Engineer: The target is a DUF7662 domain-containing protein from Bradyrhizobium, possibly just one domain of it: MSFRKSIYEPLHQRLLSARGQIVRLTFTEMDEILGRKLPASAHKFTAWWSNESFMKAGHTQAWAWMNAGFRAHASIKNHAVEFRRA

The starting binder is a nanobody, numbered sequentially along its chain: QVQLVESGGGLVQAGGSLRLSCAASGLTSPPAIMGWFRQAPGKEREFVAAINIYGLTSYADSVKGRFTISRDNSKNTQYLQMNSLKPEDTAVYYCAAALDLSVHGEEGFDYWGQGTQVTVSS

Backbone model:
């Protein structure tokens, strides 16, 4: 089996359990959900939050929200992300 | 006895368009992810496009803006609209389906079609 459990699995599970159309999380709350710090690129580049990459090897963060039915809308300025149901 | 059957391949001039279809039979529910991969002679098979059951899409960088994937869950069918075709798009195109949203990469796809040839001439 080539699939390994993603470090973003806790986010995926959190979003699968969500009941509303929008889940708003600060980057600190993201760290708490993940049990580790977001990488530096998540704090610097909106491309890290891209909704175009759920099949790319090594970029499993998009898998976590897109395959729970959400698109990410991050604000690096506000240190927060909004997950909106597709 | 799940079968994926591609159609719509053929020969087309550069700048032209083709629409591929892939029908899945033998399933009791829509696949979680449907996708397209392609393999040119002498090259490794590469990801082209995927669409999950929520309608969210993923594309290879080489086809973004030119190709559009869609699905009709009532027919267990997916479509790949290929516009602005280039000779570099020449390949055998394979339809694939995954039963589980936990899929990462090609190895997570459970079912594969036999492929349809797309040839783009200059």
């Amino acid at each position: 089996m080539s699939f390994r459990k993603s470090i973003y699995e806790p986010l995926h599970q959190r979003l699968l359990s969500a009941r509303g159309q929008i889940v708003r999380l600060t980057f600190t709350e993201m760290d708490e959900i993940l049990g580790r710090k977001l990488p530096a690129s998540a704090h610097k580049f909106t491309a890290w939050w891209s909704n175009e990459s759920f099949m790319k090897a090594g970029h499993t963060q998009a898998w976590a929200w897109m395959n729970a039915g959400f698109r990410a809308h991050a604000s690096i300025k506000n240190h927060a992300v909004e997950f909106r149901r597709a | 006895q799940v079968q994926l059957v591609e159609s719509g391949g053929g020969l087309v001039q550069a700048g032209g368009s083709l629409r591929l279809s892939c029908a899945a039979s033998g399933l009791t529910s829509p696949p979680a992810i449907m996708g397209w991969f392609r393999q040119a002679p002498g090259k490794e098979r590469e990801f082209v496009a995927a669409i999950n059951i929520y309608g969210l899409t993923s594309y290879a960088d080489s086809v973004k803006g030119r190709f559009t994937i869609s699905r009709d869950n009532s027919k267990n069918t997916q479509y790949l609209q290929m516009n602005s075709l280039k000779p570099e798009d020449t390949a055998v195109y394979y339809c694939a389906a995954a039963l589980d949203l936990s899929v990462h990469g090609e190895e997570g796809f459970d079912y594969w079609g036999q492929g349809t040839q797309v040839t783009v001439s200059s």

How does it sit?

Analyst: Every structure and outcome here, however believable, is computed rather than measured. The binder's Ile33, Phe47, Ala50, Ser58 and Phe109 gather around the target's loop residues Phe54 and Met55. In CDR2, Asn52 hydrogen-bonds to target Met66 and Asn67, while Tyr54 and Leu56 cover the stretch just beyond. CDR3 meets the helical target residues Thr60, Trp63 and Asn67. The framework's Asp61 and Lys64 form salt bridges with target Lys56 and Glu52, respectively.

Engineer: The first round changes the binder's glutamate 106 to isoleucine, in CDR3. What happens?

Analyst: It outperforms the start in silico and becomes the working design. Neither side chain makes lasting contact with the target, so the contacts don't explain the gain.

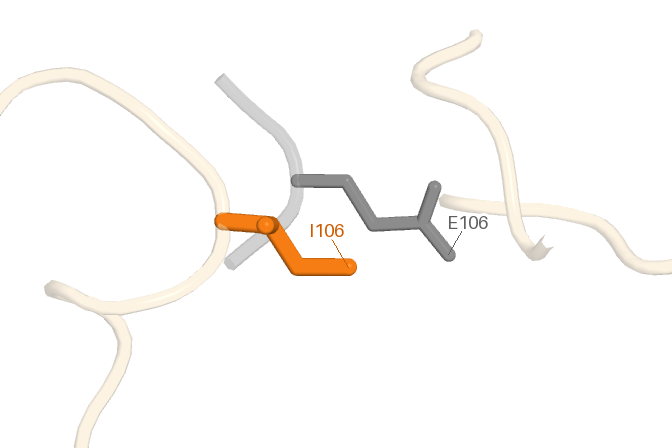
Glutamate 106 to isoleucine, with the old side chain gray and the new one orange; target residues, blue in these close-ups, are too distant to appear here. The close-ups each come from a single predicted structure, whose polar contacts are dashed; some don't hold up in repeat predictions, and the text doesn't count them.

Engineer: What about tyrosine 59 to tryptophan, in CDR2?

Analyst: It scores level with the working design, so tyrosine stays. Either ring only grazes the target's Glu52, which suggests that extra aromatic surface has little to engage here.

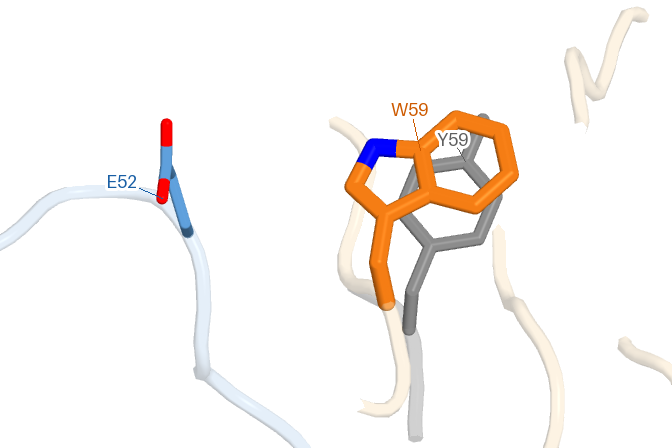
Tyrosine 59 to tryptophan, beside target Glu52.

Engineer: And tyrosine 54 to threonine, in the same loop?

Analyst: That scores far below the working design. The tyrosine lies against the target's Ala68 and Gly69, small residues that let a flat ring come close. Threonine is probably too short to cover them, though the variant has no reliable placement to inspect.

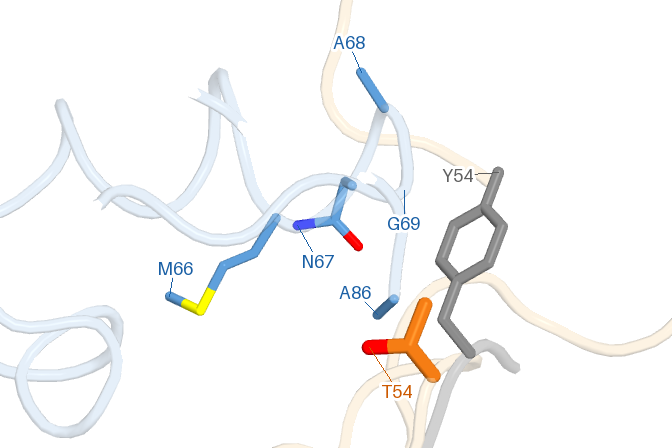
Tyrosine 54 to threonine, near target Asn67, Ala68 and Gly69.

Engineer: This round pairs threonine 57 to phenylalanine with serine 58 to phenylalanine. How does it fare?

Analyst: It underperforms badly in silico, and the binding arrangement becomes uncertain. The binder's Thr57 only skims the target, but Ser58 nestles against target Ser53, Phe54 and Met55, hydrogen-bonding to that loop's backbone. Bulky rings could crowd this spot and would remove the hydroxyls, but neither substitution can be blamed individually.

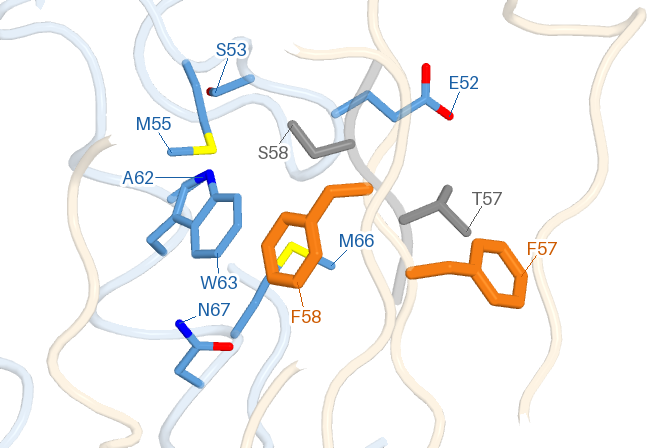
Threonine 57 and serine 58, each to phenylalanine, near target Glu52, Ser53, Met55 and Met66.

Engineer: What does asparagine 52 to glycine do, also in CDR2?

Analyst: The variant lands far below the working design, with no dependable pose. The asparagine rests on the target's Phe54 and hydrogen-bonds to Asn67 and the backbone of Met66. Glycine has no side chain, so it presumably gives up a link between the target's loop and helix.

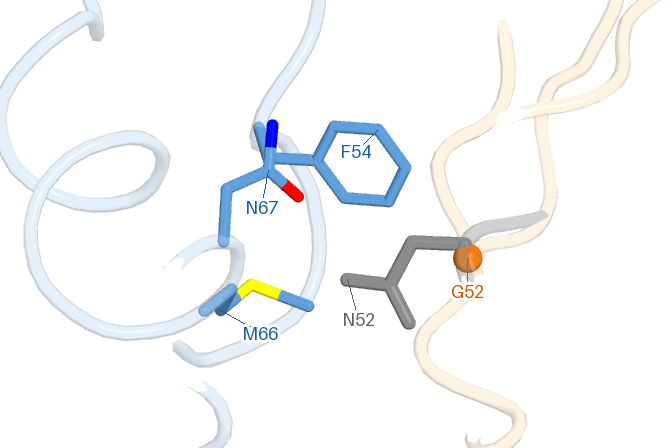
Asparagine 52 to glycine, overlaid on the earlier pose with target Phe54, Met66 and Asn67.

Engineer: Back at binder position 54, how about tyrosine 54 to arginine?

Analyst: It too underperforms heavily in silico, and its placement is unresolved. Arginine has the reach that threonine lacks, but it is flexible and charged, and the target's Ala68 and Gly69 offer no countercharge. Together the results suggest that this patch prefers a broad, neutral ring.

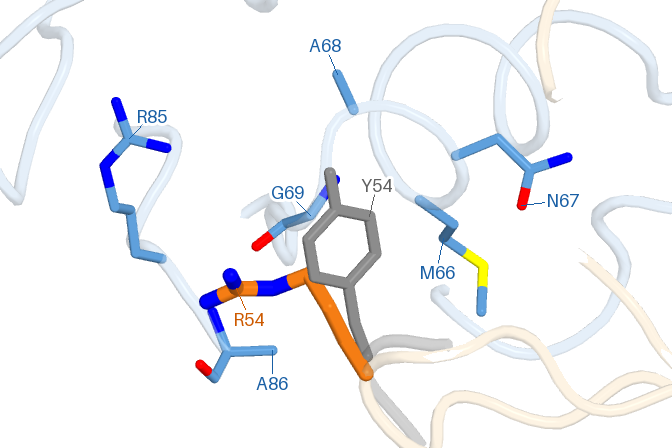
Tyrosine 54 to arginine, overlaid on the earlier pose near target Ala68, Gly69 and Arg85.

Engineer: Next come asparagine 52 to methionine and, in CDR3, phenylalanine 109 to tyrosine.

Analyst: Together they score far below the working design, without a trustworthy pose. Methionine lacks the amide suited to bonding with target Met66 and Asn67, while tyrosine adds a polar group to a ring resting on target Met55. This round cannot separate those effects.

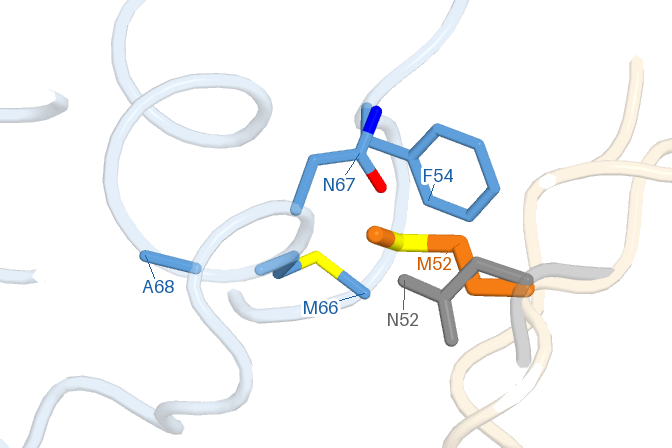
Asparagine 52 to methionine, overlaid on the earlier pose with target Phe54, Met66 and Asn67.

Engineer: What comes of serine 102 to isoleucine, in CDR3?

Analyst: It underperforms by a wide margin in silico. The serine only brushes the target's Phe3 and Trp63, so there is little direct contact to lose. A branched, nonpolar side chain may suit this part of the loop poorly, but no convincing pose emerges to check that.

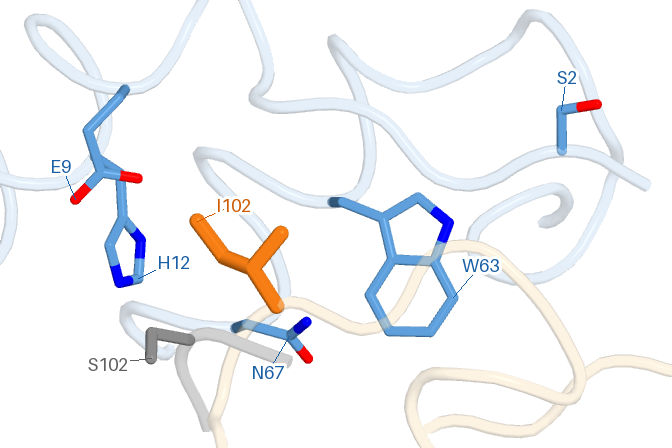
Serine 102 to isoleucine, near target Glu9, His12 and Trp63.

Engineer: How about isoleucine 51 to serine in CDR2, together with glycine 108 to threonine in CDR3?

Analyst: The pair scores far below the working design and cannot be placed with confidence. The binder's Ile51 has only glancing contact with target Phe54, as does Gly108 with target Phe3. Such contacts don't explain the drop; either substitution might disturb the nanobody's own shape.

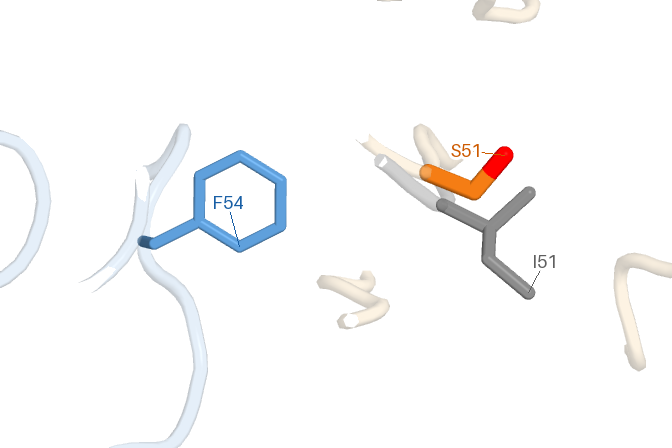
Isoleucine 51 to serine, beside target Phe54.

Engineer: And leucine 101 to asparagine, in CDR3?

Analyst: In silico it underperforms severely, leaving the pose in doubt. The leucine leans on the target's Asn67, and its backbone hydrogen-bonds to target Trp63. Asparagine has the same backbone, so the likelier cause is the side chain, whose nonpolar bulk may keep that backbone in position.

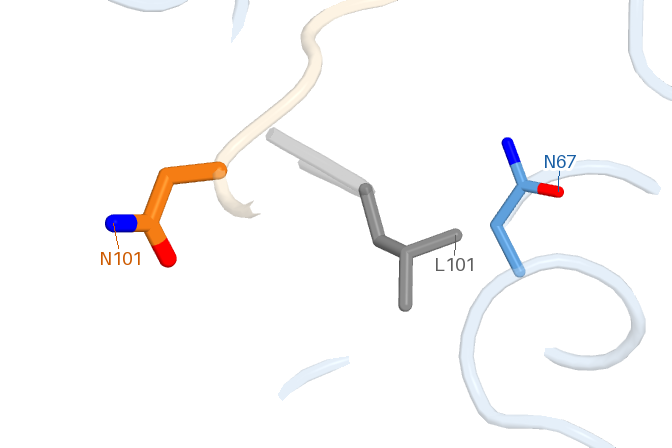
Leucine 101 to asparagine, overlaid on the earlier pose beside target Asn67.

Engineer: Further along that loop, what about glycine 105 to serine?

Analyst: It scores above the working design and is carried forward, joining Ile106. The glycine just reaches the target's Met55, while serine lightly touches both Met55 and Phe3. That is a small difference at the interface, so reduced loop flexibility may also contribute.

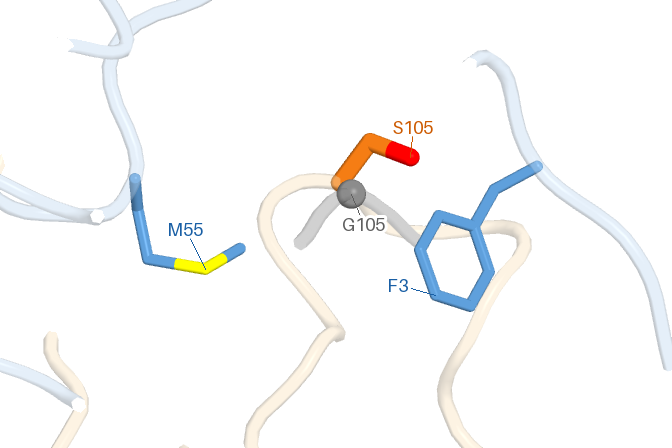
Glycine 105 to serine, with target Phe3 and Met55.

Engineer: What happens with leucine 101 to methionine?

Analyst: The result is far below the working design, with no settled pose. The leucine now makes backbone hydrogen bonds to target Trp63 and Asn67 while still resting against Asn67. Methionine is nonpolar too, so greasiness alone seems insufficient. Given the asparagine result, leucine's branched shape and nonpolar character probably both matter.

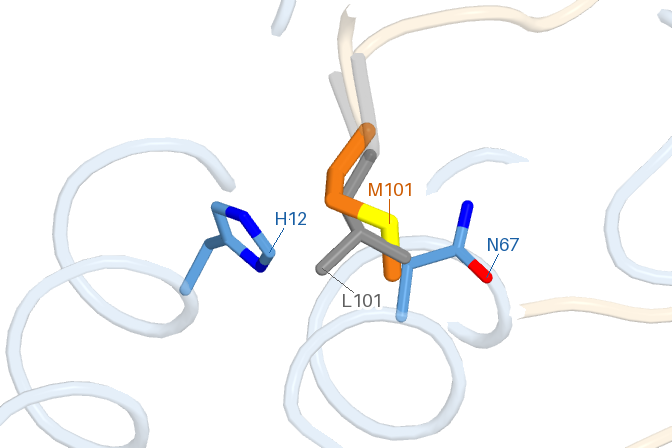
Leucine 101 to methionine, near target His12 and Asn67.

Engineer: And serine 58 to methionine, with no accompanying substitution?

Analyst: It strongly underperforms in silico, and where it would sit is unclear. The serine hydrogen-bonds to the target's Ser53 and to the backbone of Phe54 and Met55. Methionine needs more room and has no hydroxyl, so crowding, lost bonds or both could be responsible.

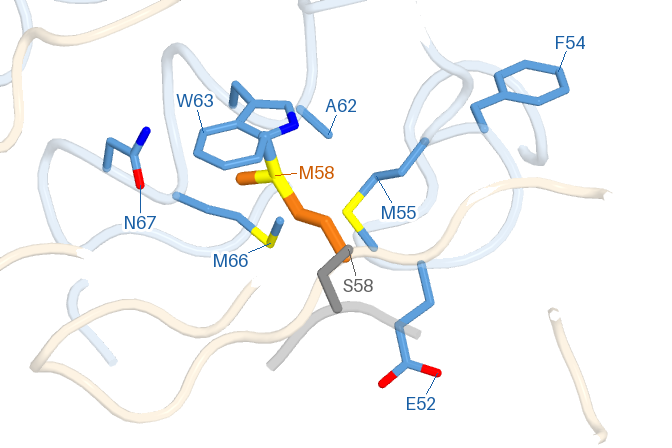
Serine 58 to methionine, among target Glu52, Phe54, Met55 and Met66.

Engineer: This round combines aspartate 100 to serine and histidine 104 to tryptophan, both in CDR3. What is the verdict?

Analyst: The pair outperforms the working design in silico, and both substitutions stay. Binder position 100 makes no persistent target contact before or after. The histidine lies against target Thr60 and Trp63 and hydrogen-bonds to the backbone of Arg4. Tryptophan gives up that bond but spreads across Phe3, Arg4, Thr60 and Trp63. The binder's Tyr54 also gains contact with target Asn67. Wider coverage by the larger ring is a plausible explanation, though neither substitution is tested alone.

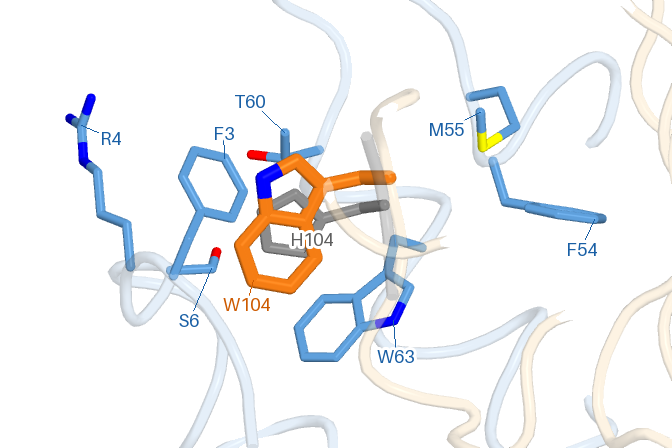
Histidine 104 to tryptophan, with target Phe3, Arg4, Thr60 and Trp63.

Engineer: What does serine 58 to alanine do?

Analyst: It scores far below the working design. Alanine still touches the target's Ser53 and Phe54, but loses the hydrogen bonds and the contact with Met55. Elsewhere, binder Leu101 loses its bond to target Trp63, and new contacts, such as binder Phe37 with target Met55, evidently don't compensate. Alanine is too small to cause crowding, so the hydroxyl missing from every replacement here looks important.

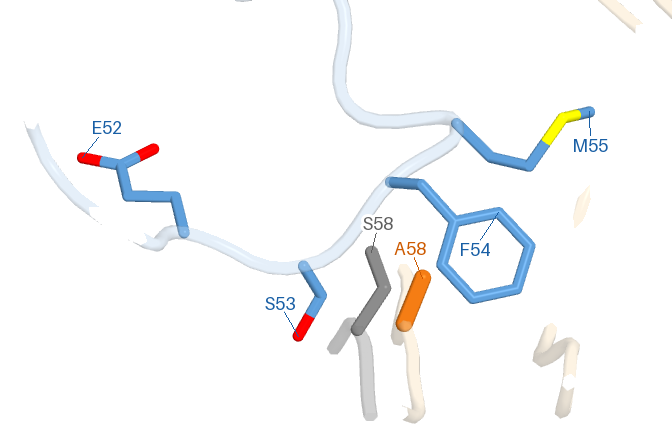
Serine 58 to alanine, against target Glu52, Ser53, Phe54 and Met55.

Engineer: How does phenylalanine 109 to tyrosine do by itself?

Analyst: It underperforms greatly in silico. Phenylalanine sits against the target's Met55, whereas tyrosine hardly reaches it. The binder's Ile33 and Asn52 also lose contact with target Phe54, although CDR3 gains hydrogen bonds to target Glu9 and His12. The added hydroxyl seems to unsettle a nonpolar cluster. This substitution could therefore account for the earlier drop when paired with Met52 in the binder.

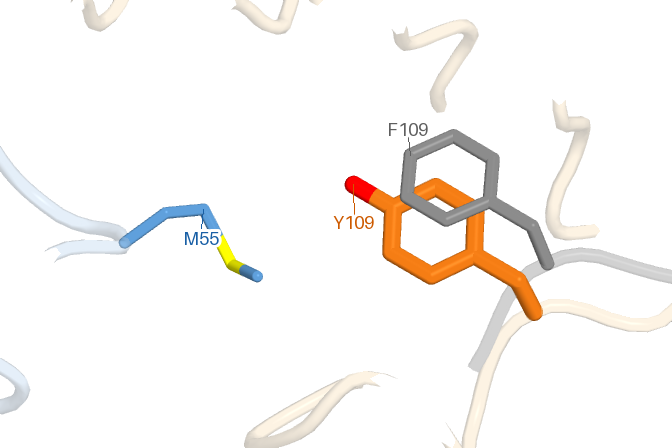
Phenylalanine 109 to tyrosine, beside target Met55.

Engineer: What about serine 102 to arginine?

Analyst: This scores far above the working design and replaces it. Where serine only grazes the target's Trp63, arginine lies along it and forms a salt bridge with target Glu9. The binder's Trp104 gains contact with target Ala57, though Ser58 loses its bond to the backbone of target Met55. Given the isoleucine result, the benefit probably comes from a long, flexible chain delivering positive charge, rather than from bulk alone.

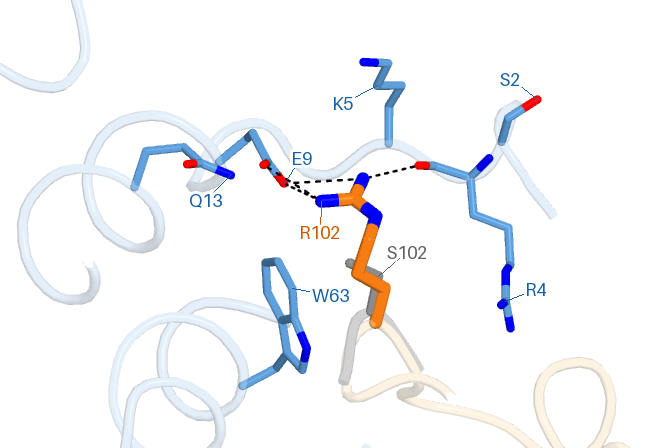
Serine 102 to arginine, with target Glu9, Gln13 and Trp63.

Engineer: And glycine 108 to threonine on its own?

Analyst: It falls far below the working design. Glycine makes no lasting target contact, and threonine adds only a faint one with target Phe3. Meanwhile, binder Trp104 loses target Arg4 and Ala57, and binder Asn52 loses its contact with target Phe54. Glycine may allow a loop shape that branched threonine resists, which could also explain the earlier pairing with Ser51 in the binder.

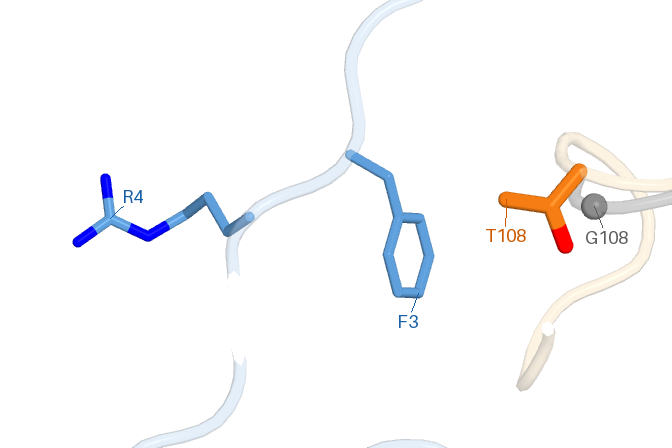
Glycine 108 to threonine, near target Phe3 and Arg4.

Engineer: Which design is best overall?

Analyst: The one carrying Ser100, Arg102, Trp104, Ser105 and Ile106, all in CDR3. It far outperforms the start in silico, and its interface is predicted with confidence.

Its sequence is: QVQLVESGGGLVQAGGSLRLSCAASGLTSPPAIMGWFRQAPGKEREFVAAINIYGLTSYADSVKGRFTISRDNSKNTQYLQMNSLKPEDTAVYYCAAALSLRVWSIEGFDYWGQGTQVTVSS

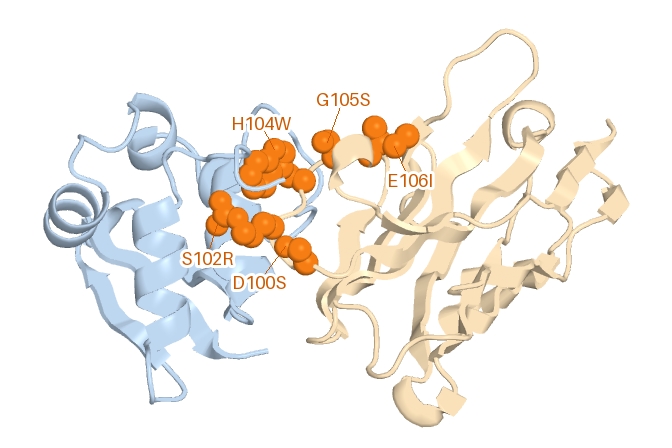
The whole final complex, with the target pale blue, the binder pale orange and the side chains that differ from the start as orange spheres.

Engineer: So what does this target want from a binder?

Analyst: The predictions favor nonpolar cover for the target's Phe54 and Met55, supplied by binder Ile33, Phe47, Ala50 and Phe109. Beside that cluster they favor small hydrogen-bonding side chains: a serine at binder position 58 for the target's loop backbone, and an asparagine at 52 for target Met66 and Asn67. The binder's Tyr54 provides a flat ring over target Ala68 and Gly69, with Leu56 alongside, and its Lys64 pairs with target Glu52.

Around the target's Trp63, they favor leucine at binder position 101, an arginine at 102 that reaches target Glu9, and probably a large aromatic at 104, whose gain comes only in combination with Ser100. Binder Ser105 and Ile106 also help, for less clear reasons.

They argue against removing the binder's hydroxyl at 58 or adding one at 109, stripping the side chain from 52, or trading the ring at 54 for something short or charged. Asparagine or methionine at 101, isoleucine at 102 and threonine at 108 are also disfavored, the last a reminder that a residue with almost no target contact can still matter greatly to predicted binding.